A tryptophan stands out on this target, a large aromatic side chain at the end of a helix just short of the C-terminus. The protein is a putative toxin-antitoxin system antitoxin component of the TIGR02293 family from Halomonas, possibly a single domain of it, and the binder is an antibody Fv.

Target: MSHNTHDRILAVVNLAADVFEDREVAISWMNRPNAALEGHTPSALCDTELGERQVRQVLHALEWGGVV

Starting antibody: VH: QVQLVESGGVVVQPGGSLRLSCAASGFTFSSHAMHWVRQAPGKGLEWVSLINASSSEIHYSDSVKGRFTISRDNSKNSLYLQMNSLRTEDTALYYCAKLPRVLNEERPEDAWGQGTLVTVSS VL: QSVLTQPPSASGTPGQRVTISCSGSSANIGSNGVNWYQHLPGTAPKLLIYSNNKRPSGVPDRFSGSKSGTSASLAISGLQSEDEADYYCAAWDGIPIMVFGGGTKLTVL

A model of the two together, with the target as the first chain:
Amino acid sequence: MSHNTHDRILAVVNLAADVFEDREVAISWMNRPNAALEGHTPSALCDTELGERQVRQVLHALEWGGVV
Amino acid sequence: QVQLVESGGVVVQPGGSLRLSCAASGFTFSSHAMHWVRQAPGKGLEWVSLINASSSEIHYSDSVKGRFTISRDNSKNSLYLQMNSLRTEDTALYYCAKLPRVLNEERPEDAWGQGTLVTVSS
Amino acid sequence: QSVLTQPPSASGTPGQRVTISCSGSSANIGSNGVNWYQHLPGTAPKLLIYSNNKRPSGVPDRFSGSKSGTSASLAISGLQSEDEADYYCAAWDGIPIMVFGGGTKLTVL
């Protein structure tokens, strides 16, 4: 895992922990395939800046929109 | 009972600055994201900005990004909006709001203040 | 120009059903839940519908919402004179910013 990928995953886990209000749930979510992400896991998408943005967008949609 | 009370709206000149405040009570302010929403005269609602409970997530509409700064003081149950480089199109009634957060809430609710009027005119 | 498109006005008579449409894009309504707000002039806005079709506490079931693709609709059945107000649809985009419709002025005849 590259240094940049590690930093992206950590930042997104921190956001997910804030969104779910539970760090354990956030870590679990990061490692599950996600239909809103075309079946990719959120952690796997964090290899790229674009993938990280996609994961962040799903988290914000869950928090405020309630349907993803 | 949830209350949100905005203050600081006055008449200012274009290019000027103004800071709005919102005093919150009746809920655990430090646990909730807060928003600013405005309504220009004769126009619809426009979302302005949000700040989450810890201030780790801050977002702005494109119309104010770079000119406005949202902040909060959880020890004072207060939300702020620093408005710089004001333009005539920023003239509006500014609401402080707790918008519905749907995740992990069984029955999300909103709360709004009555608004504070900002008039930007020469 | 608002990001979400609503008719500027709607009308009905007491007891009738009125619908208000809201058109957006895949970036907002297509990907996120839709909220509806009632706004009586001189008061704060009030949430009527969240997550497309859910009502908060105290909102009567004659208010209902729906979404199909990139469009949403608010329906008001059993129209009453106190329903005369401005109605706004809103949706988050994924960034997150909230976008509102331009509002619909409902007149009860």
């Amino acid at each position: 895992m590259s240094h940049n990928t590690h930093d992206r995953i950590l930042a997104v886990v921190n956001l997910a922990a804030d969104v779910f209000e539970d760090r354990e749930v956030a870590i679990s979510w990061m490692n599950r395939p996600n239909a809103a992400l075309e079946g990719h896991t959120p952690s796997a998408l964090c290899d790229t800046e674009l993938g990280e943005r996609q994961v962040r967008q799903v988290l914000h949609a869950l928090e405020w929109g309630g349907v993803v | 009972q949830v209350q949100l009370v905005e203050s600081g709206g006055v008449v200012v000149q274009p290019g000027g600055s103004l800071r709005l405040s919102c005093a919150a009570s009746g809920f655990t302010f430090s646990s909730h994201a807060m928003h600013w929403v405005r309504q220009a005269p004769g126009k619809g609602l426009e979302w302005v900005s949000l700040i989450n409970a810890s201030s780790s997530e801050i977002h702005y509409s494109d119309s104010v990004k770079g000119r406005f700064t949202i902040s909060r003081d959880n020890s004072k149950n207060s939300l702020y909006l620093q408005m710089n480089s004001l333009r005539t199109e920023d003239t509006a009634l500014y609401y402080c709001a707790k918008l519905p957060r749907v995740l992990n809430e069984e029955r999300p609710e909103d709360a709004w203040g009555q608004g504070t009027l900002v008039t930007v005119s020469s | 120009q608002s990001v979400l498109t609503q008719p500027p006005s709607a009308s009905g008579t007491p007891g009738q059903r009125v619908t208000i449409s809201c058109s957006g894009s895949s970036a907002n309504i297509g990907s996120n839940g839709v909220n509806w707000y009632q706004h009586l002039p001189g008061t704060a806005p009030k949430l009527l519908i969240y997550s497309n079709n859910k009502r908060p506490s105290g909102v009567p079931d004659r208010f209902s919402g729906s979404k199909s693709g990139t469009s949403a609709s608010l329906a008001i059945s059993g129209l009453q004179s106190e329903d005369e107000a401005d109605y706004y649809c809103a949706a988050w985009d994924g960034i997150p910013i909230m976008v509102f419709g331009g509002g619909t002025k409902l007149t009860v005849l």

Every structure and binding effect here is a model prediction, and none is an experimental finding. Numbering runs sequentially along each chain. The tryptophan is target Trp64, and at the start it touches heavy Ala33, His35, Arg101 and Val102, along with light Trp92. Each mutant is compared with the template, the best design so far, initially the starting antibody.

Problem: What does heavy Ala33Pro do in CDR-H1?

Solution: It is predicted to strengthen binding and enters the template. Proline lies against target Trp64 as alanine does, and its compact ring may steady the loop. Elsewhere, heavy Asn52 and Ser54 gain hydrogen bonds to target Asp18, and heavy Asn104 to the target Val19 backbone, while heavy Val102 leaves target Gly66 and light Ser51 loses its bond to target Gly65.

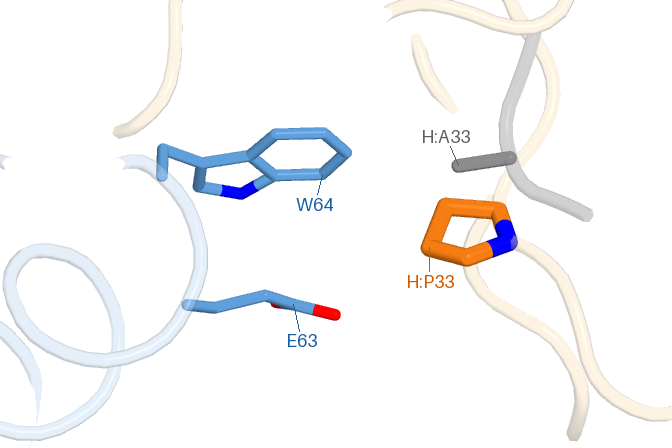
Heavy Ala33Pro near target Glu63 and Trp64, with the old side chain gray, the new one orange and the target blue. The close-ups each come from a single predicted structure, whose polar contacts are dashed; the description keeps to bonds found in a majority of the models.

Problem: How does heavy Pro33Leu fare at the same position?

Solution: The mutant comes out far behind in the prediction, so proline stays. The model cannot place the antibody reliably, leaving no new contacts to read. Alanine and proline both fit beside target Trp64, which suggests that the longer, branched leucine needs more room than it has.

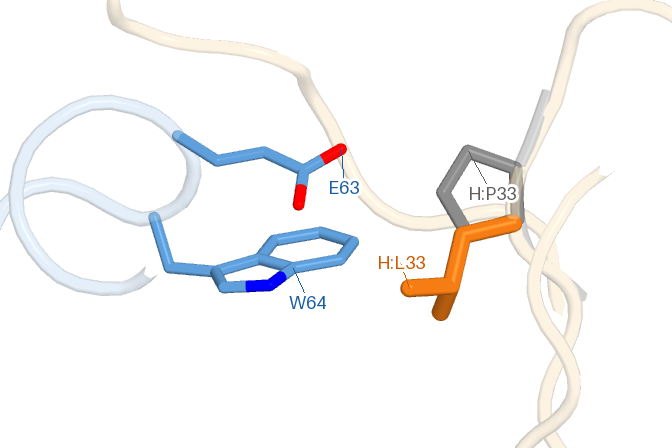
Heavy Pro33Leu laid onto the template's pose, near target Glu63 and Trp64.

Problem: What follows from heavy Glu57Tyr in CDR-H2?

Solution: A large predicted loss follows, and the template is unchanged. Glutamate rests on target Leu15 and forms a salt bridge with target Arg56, whereas the mutant has no dependable pose. Trading a flexible, negative side chain for a neutral ring probably sacrifices that charge pairing.

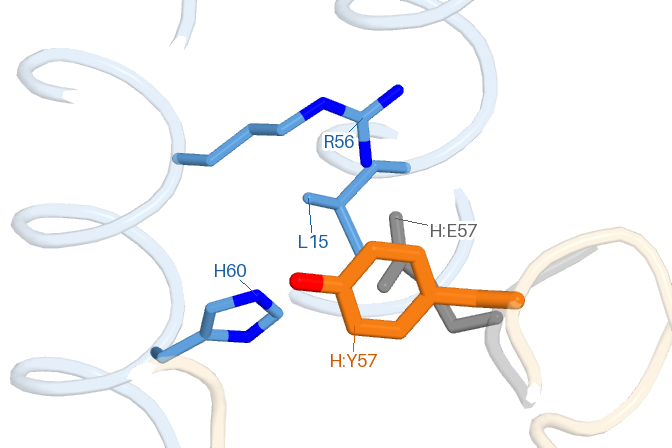
Heavy Glu57Tyr laid onto the template's pose, near target Leu15, Arg56 and His60.

Problem: Turning to CDR-H3, what is the effect of heavy Arg101Tyr?

Solution: It is expected to hurt badly and is dropped. Arginine forms salt bridges with target Glu21 and Glu63, hydrogen-bonds to the target Val19 backbone and leans on target Trp64. With tyrosine, the binding arrangement becomes uncertain. A ring could plausibly meet the tryptophan, but it offers the glutamates no positive charge.

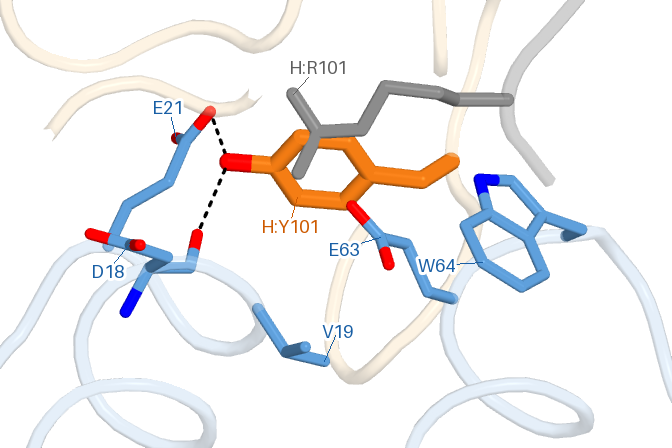
Heavy Arg101Tyr with target Asp18, Val19, Glu21, Glu63 and Trp64.

Problem: And heavy Arg101Leu?

Solution: This mutant underperforms by a wide margin in silico, again without a trustworthy pose. Leucine mimics the hydrocarbon stem of arginine but lacks its reach and charged tip. Nonpolar contact alone seems insufficient between the target's glutamates, and arginine remains.

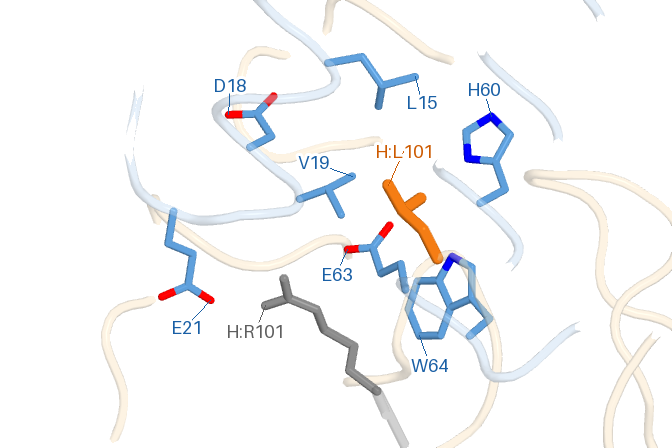
Heavy Arg101Leu laid onto the template's pose, near target Val19, Glu21, Glu63 and Trp64.

Problem: What happens with heavy Pro100Ala, one position earlier?

Solution: It brings a predicted gain and is carried forward. Both residues only graze target Trp64, so direct contact does not explain the result. Removing proline's backbone constraint may let CDR-H3 settle differently. Heavy Asn104 now meets target Glu21, and the target Gly65 backbone exchanges a hydrogen bond with light Gly33 for one with light Ser51.

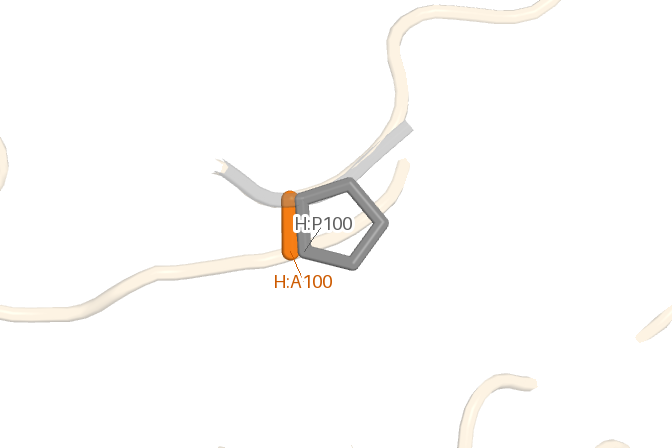
Heavy Pro100Ala, with no target residue close enough to be drawn.

Problem: How does heavy Asn52His in CDR-H2 compare?

Solution: It comes out ahead in the prediction and joins the template. Asparagine hydrogen-bonds to target Asp18, while histidine lies against target Leu15, Asp18 and Glu63 and hydrogen-bonds to Glu63. Its polar ring seems well suited to linking these helices. Neighbouring heavy Ala53 and Ser54 add contacts with target Asp18, and heavy Ser56 with target Asn14, although heavy Asn104 and light Ser51 lose bonds to the target backbone.

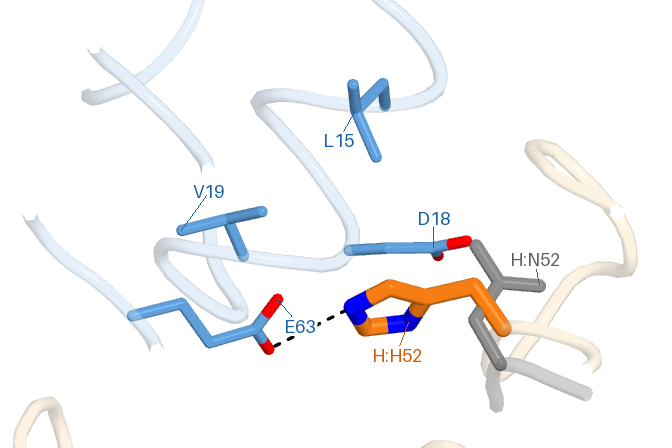
Heavy Asn52His with target Leu15, Asp18, Val19 and Glu63.

Problem: What does heavy Leu103Met do in CDR-H3?

Solution: Predicted binding is about the same, so leucine stays. Methionine covers the same nonpolar patch of target Val19, Phe20 and Leu62, and it also touches target Glu63, as heavy Val102 now does. The patch apparently accepts either hydrophobic shape, and additional contact need not be a benefit.

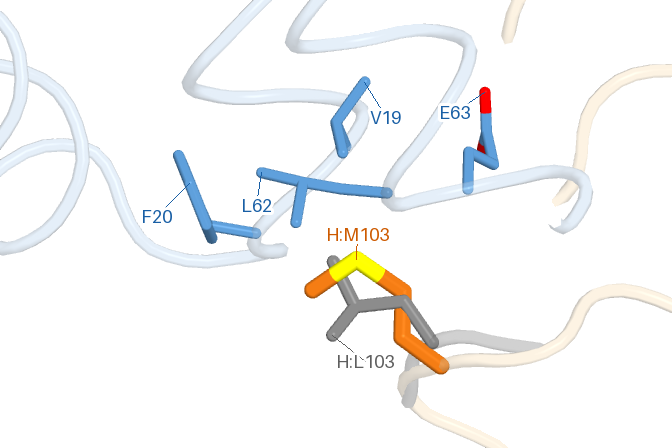
Heavy Leu103Met with target Val19, Phe20, Leu62 and Glu63.

Problem: What comes of heavy His35Ala in CDR-H1?

Solution: The prediction hardly moves, and the replacement is not adopted. Histidine only brushes target Trp64 in this template, and alanine makes no lasting contact. Heavy Leu50 now meets the tryptophan, perhaps compensating. Target Glu63 loses its packing with heavy His52 and its salt bridge with heavy Arg101, at no evident net cost.

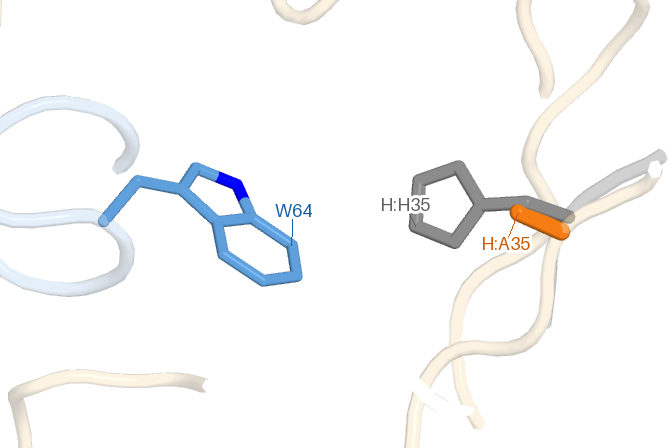
Heavy His35Ala with target Trp64.

Problem: What is the combined effect of heavy Ser31Thr + heavy Leu103Ile + light Ile95Val?

Solution: The mutant is level with the template in silico and is set aside. Threonine, in CDR-H1, sits against target Glu21, which serine scarcely reaches. Isoleucine keeps target Phe20 but trades Val19 and Leu62 for Glu63. Valine, in CDR-L3, preserves the hydrogen bond from its backbone to target His60. These conservative replacements may each be neutral, or their effects may cancel.

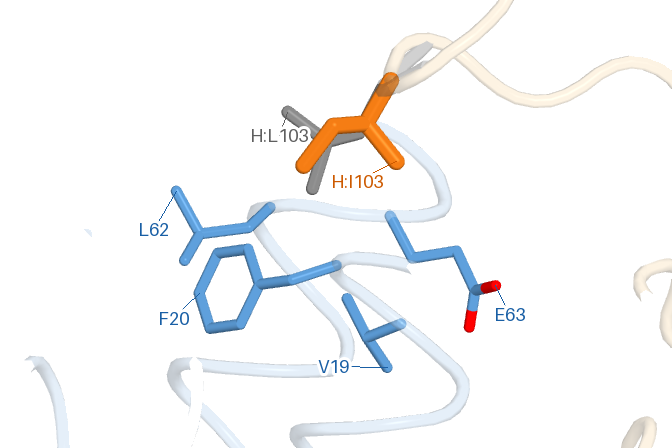
Heavy Leu103Ile, one of this mutant's replacements, with target Val19, Phe20, Leu62 and Glu63.

Problem: How does heavy Arg101Asp fare?

Solution: It is predicted to weaken binding greatly, and arginine is retained. No credible pose emerges. A short, negative side chain would be expected to repel target Glu21 and Glu63, the partners of arginine. Together with the tyrosine and leucine mutants, this points to a need for positive charge with long reach.

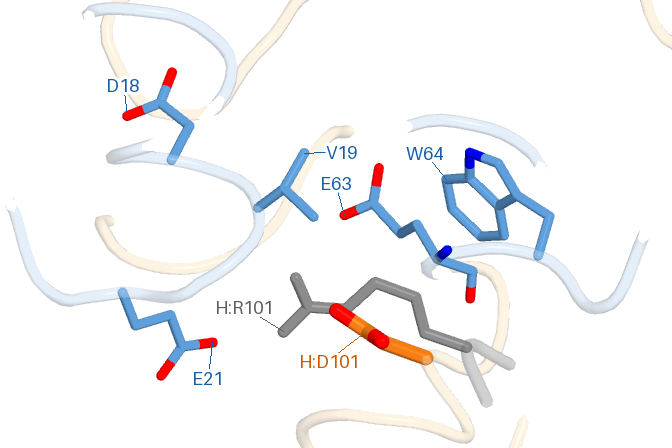
Heavy Arg101Asp laid onto the template's pose, near target Glu21, Glu63 and Trp64.

Problem: What does light Gly33Phe do in CDR-L1?

Solution: It is expected neither to help nor to hurt appreciably, so glycine stays. The backbone hydrogen bond to target Gly65, present again in this template, survives, and the new ring rests against that residue. There seems to be room for bulk, but a glycine offers the ring little surface.

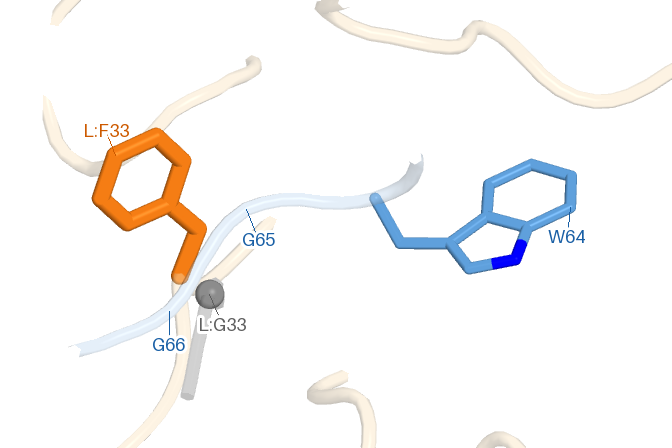
Light Gly33Phe with target Trp64, Gly65 and Gly66.

Problem: What results from heavy Ser56Gln + light Trp92Leu + light Ile95Ser?

Solution: The result is a large predicted loss, and none is kept. In CDR-H2, glutamine hydrogen-bonds to target Asn14 but gives up serine's bond to target Asp18 and its contact with Leu15. In CDR-L3, leucine touches target His60 and Trp64 but removes an aromatic partner for the latter, while light Ser95 loses the backbone bond to His60. Any of these could contribute, and their shares cannot be separated.

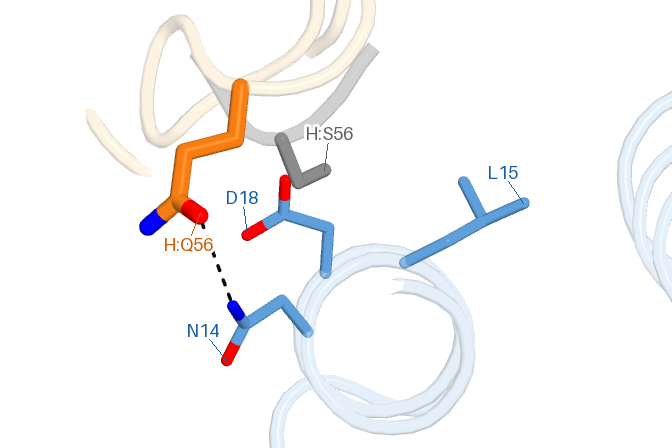
Heavy Ser56Gln, one of this mutant's replacements, with target Asn14, Leu15 and Asp18.

Problem: What about heavy Ser56Gly alone?

Solution: It comes out behind in the prediction, so serine remains. Glycine loses the hydrogen bond to target Asp18 and the packing on target Asn14 and Leu15. Heavy Ser55 picks up contacts with these residues, but heavy Ala53 leaves Asp18. A small hydroxyl side chain at position 56 probably serves better than this rearrangement.

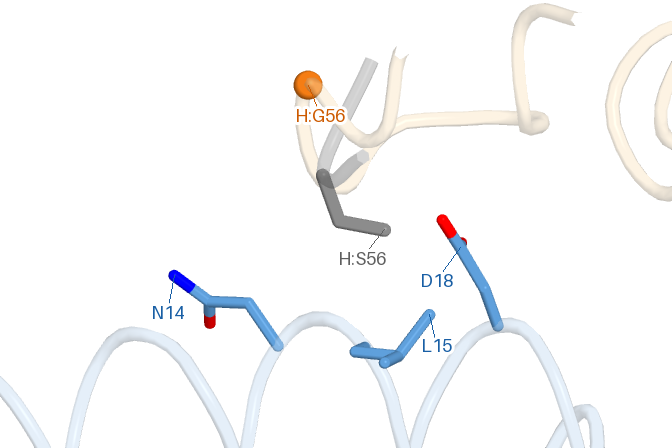
Heavy Ser56Gly with target Asn14, Leu15 and Asp18.

Problem: How does heavy Leu103Ile + light Ser51His + light Ile95Gly compare?

Solution: It outperforms the template in silico and takes its place. Isoleucine again contacts target Phe20 and Glu63. Histidine, in CDR-L2, lies against target Gly65, which serine hardly touches, while glycine retains only a faint contact with target His60 in place of a backbone hydrogen bond. Heavy Leu103Ile also occurs in a neutral mutant, hinting at a light-chain contribution, but no single replacement can be credited.

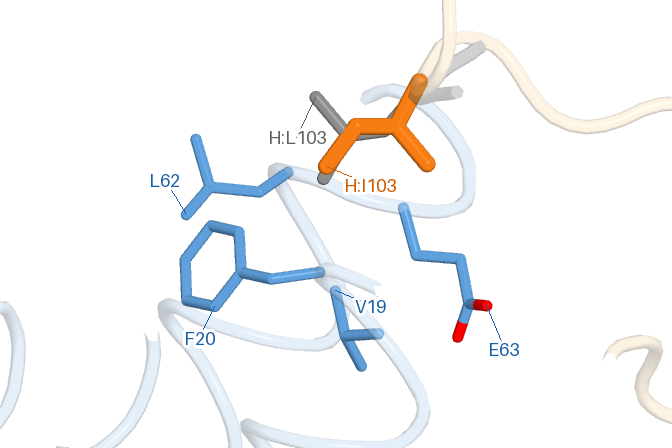
Heavy Leu103Ile, one of this mutant's replacements, with target Val19, Phe20, Leu62 and Glu63.

Problem: What is the effect of heavy Glu57Trp?

Solution: Binding is predicted to weaken sharply, and glutamate stays. Tryptophan lies against target Leu15 and Arg56 but loses the salt bridge to Arg56 and the hydrogen bond that glutamate makes to target His60 in this template. Other contacts shift in both chains, including light Pro96 leaving target Trp64. As with tyrosine, aromatic bulk appears a poor substitute for negative charge.

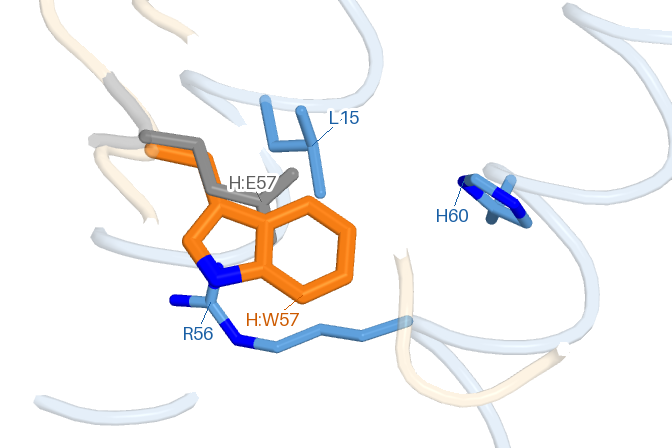
Heavy Glu57Trp with target Leu15, Arg56 and His60.

Problem: What does heavy Ser54Leu do in CDR-H2?

Solution: The mutant underperforms in silico and is not kept. Serine hydrogen-bonds to target Asp18 through both backbone and side chain, whereas leucine keeps the backbone bond and sets hydrocarbon against the acid, probably a poor trade. Heavy His52 also loses contact with target Leu15, and heavy Ala53 with Asp18.

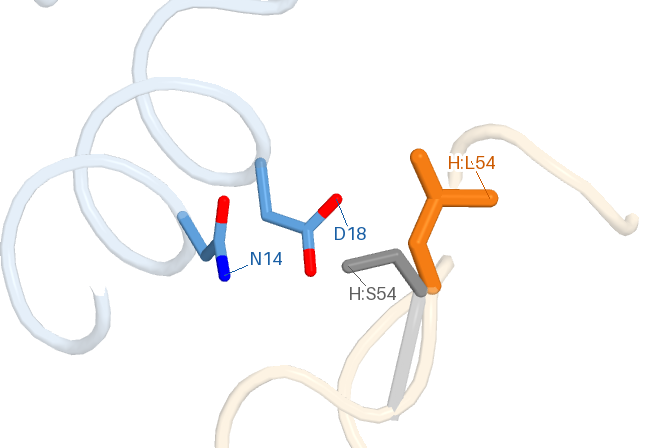
Heavy Ser54Leu with target Asn14 and Asp18.

The best design overall carries heavy Ala33Pro + Asn52His + Pro100Ala + Leu103Ile and light Ser51His + Ile95Gly. It comes out far ahead of the starting antibody in the prediction, with a confidently modelled interface.

Final antibody: VH: QVQLVESGGVVVQPGGSLRLSCAASGFTFSSHPMHWVRQAPGKGLEWVSLIHASSSEIHYSDSVKGRFTISRDNSKNSLYLQMNSLRTEDTALYYCAKLARVINEERPEDAWGQGTLVTVSS VL: QSVLTQPPSASGTPGQRVTISCSGSSANIGSNGVNWYQHLPGTAPKLLIYHNNKRPSGVPDRFSGSKSGTSASLAISGLQSEDEADYYCAAWDGGPIMVFGGGTKLTVL

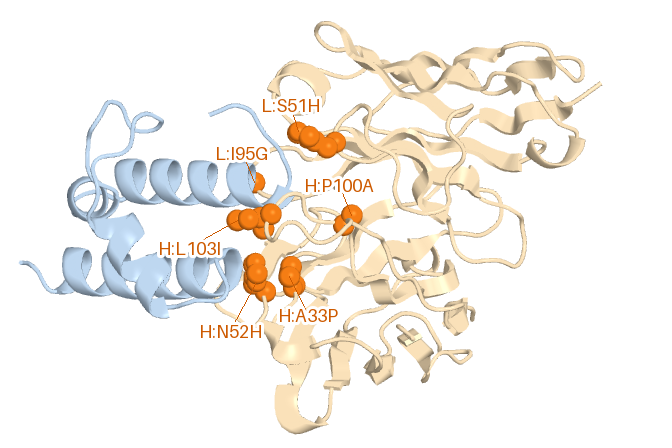
The final complex, with the target pale blue, the antibody pale orange and side chains that differ from the start as orange spheres.

So what does this target want from a binder? The predictions favor matched charges: arginine at heavy 101 for target Glu21 and Glu63, and glutamate at heavy 57 for target Arg56 and His60. Around target Asp18 they favor histidine at heavy 52 and small hydroxyl side chains at heavy 54 and 56. Target Trp64 is best met by a compact proline at heavy 33, with light Trp92 and Pro96 alongside, though those light residues are not tested individually.

Alanine is preferred to proline at heavy 100, and heavy 103 tolerates several hydrophobic shapes against target Phe20. Light His51 and Gly95 are supported only in combination with heavy Ile103, while heavy 35 and light 33 appear forgiving. The predictions argue against leucine at heavy 33 or 54, glycine at heavy 56, aromatic rings at heavy 57, and neutral or acidic replacements at heavy 101.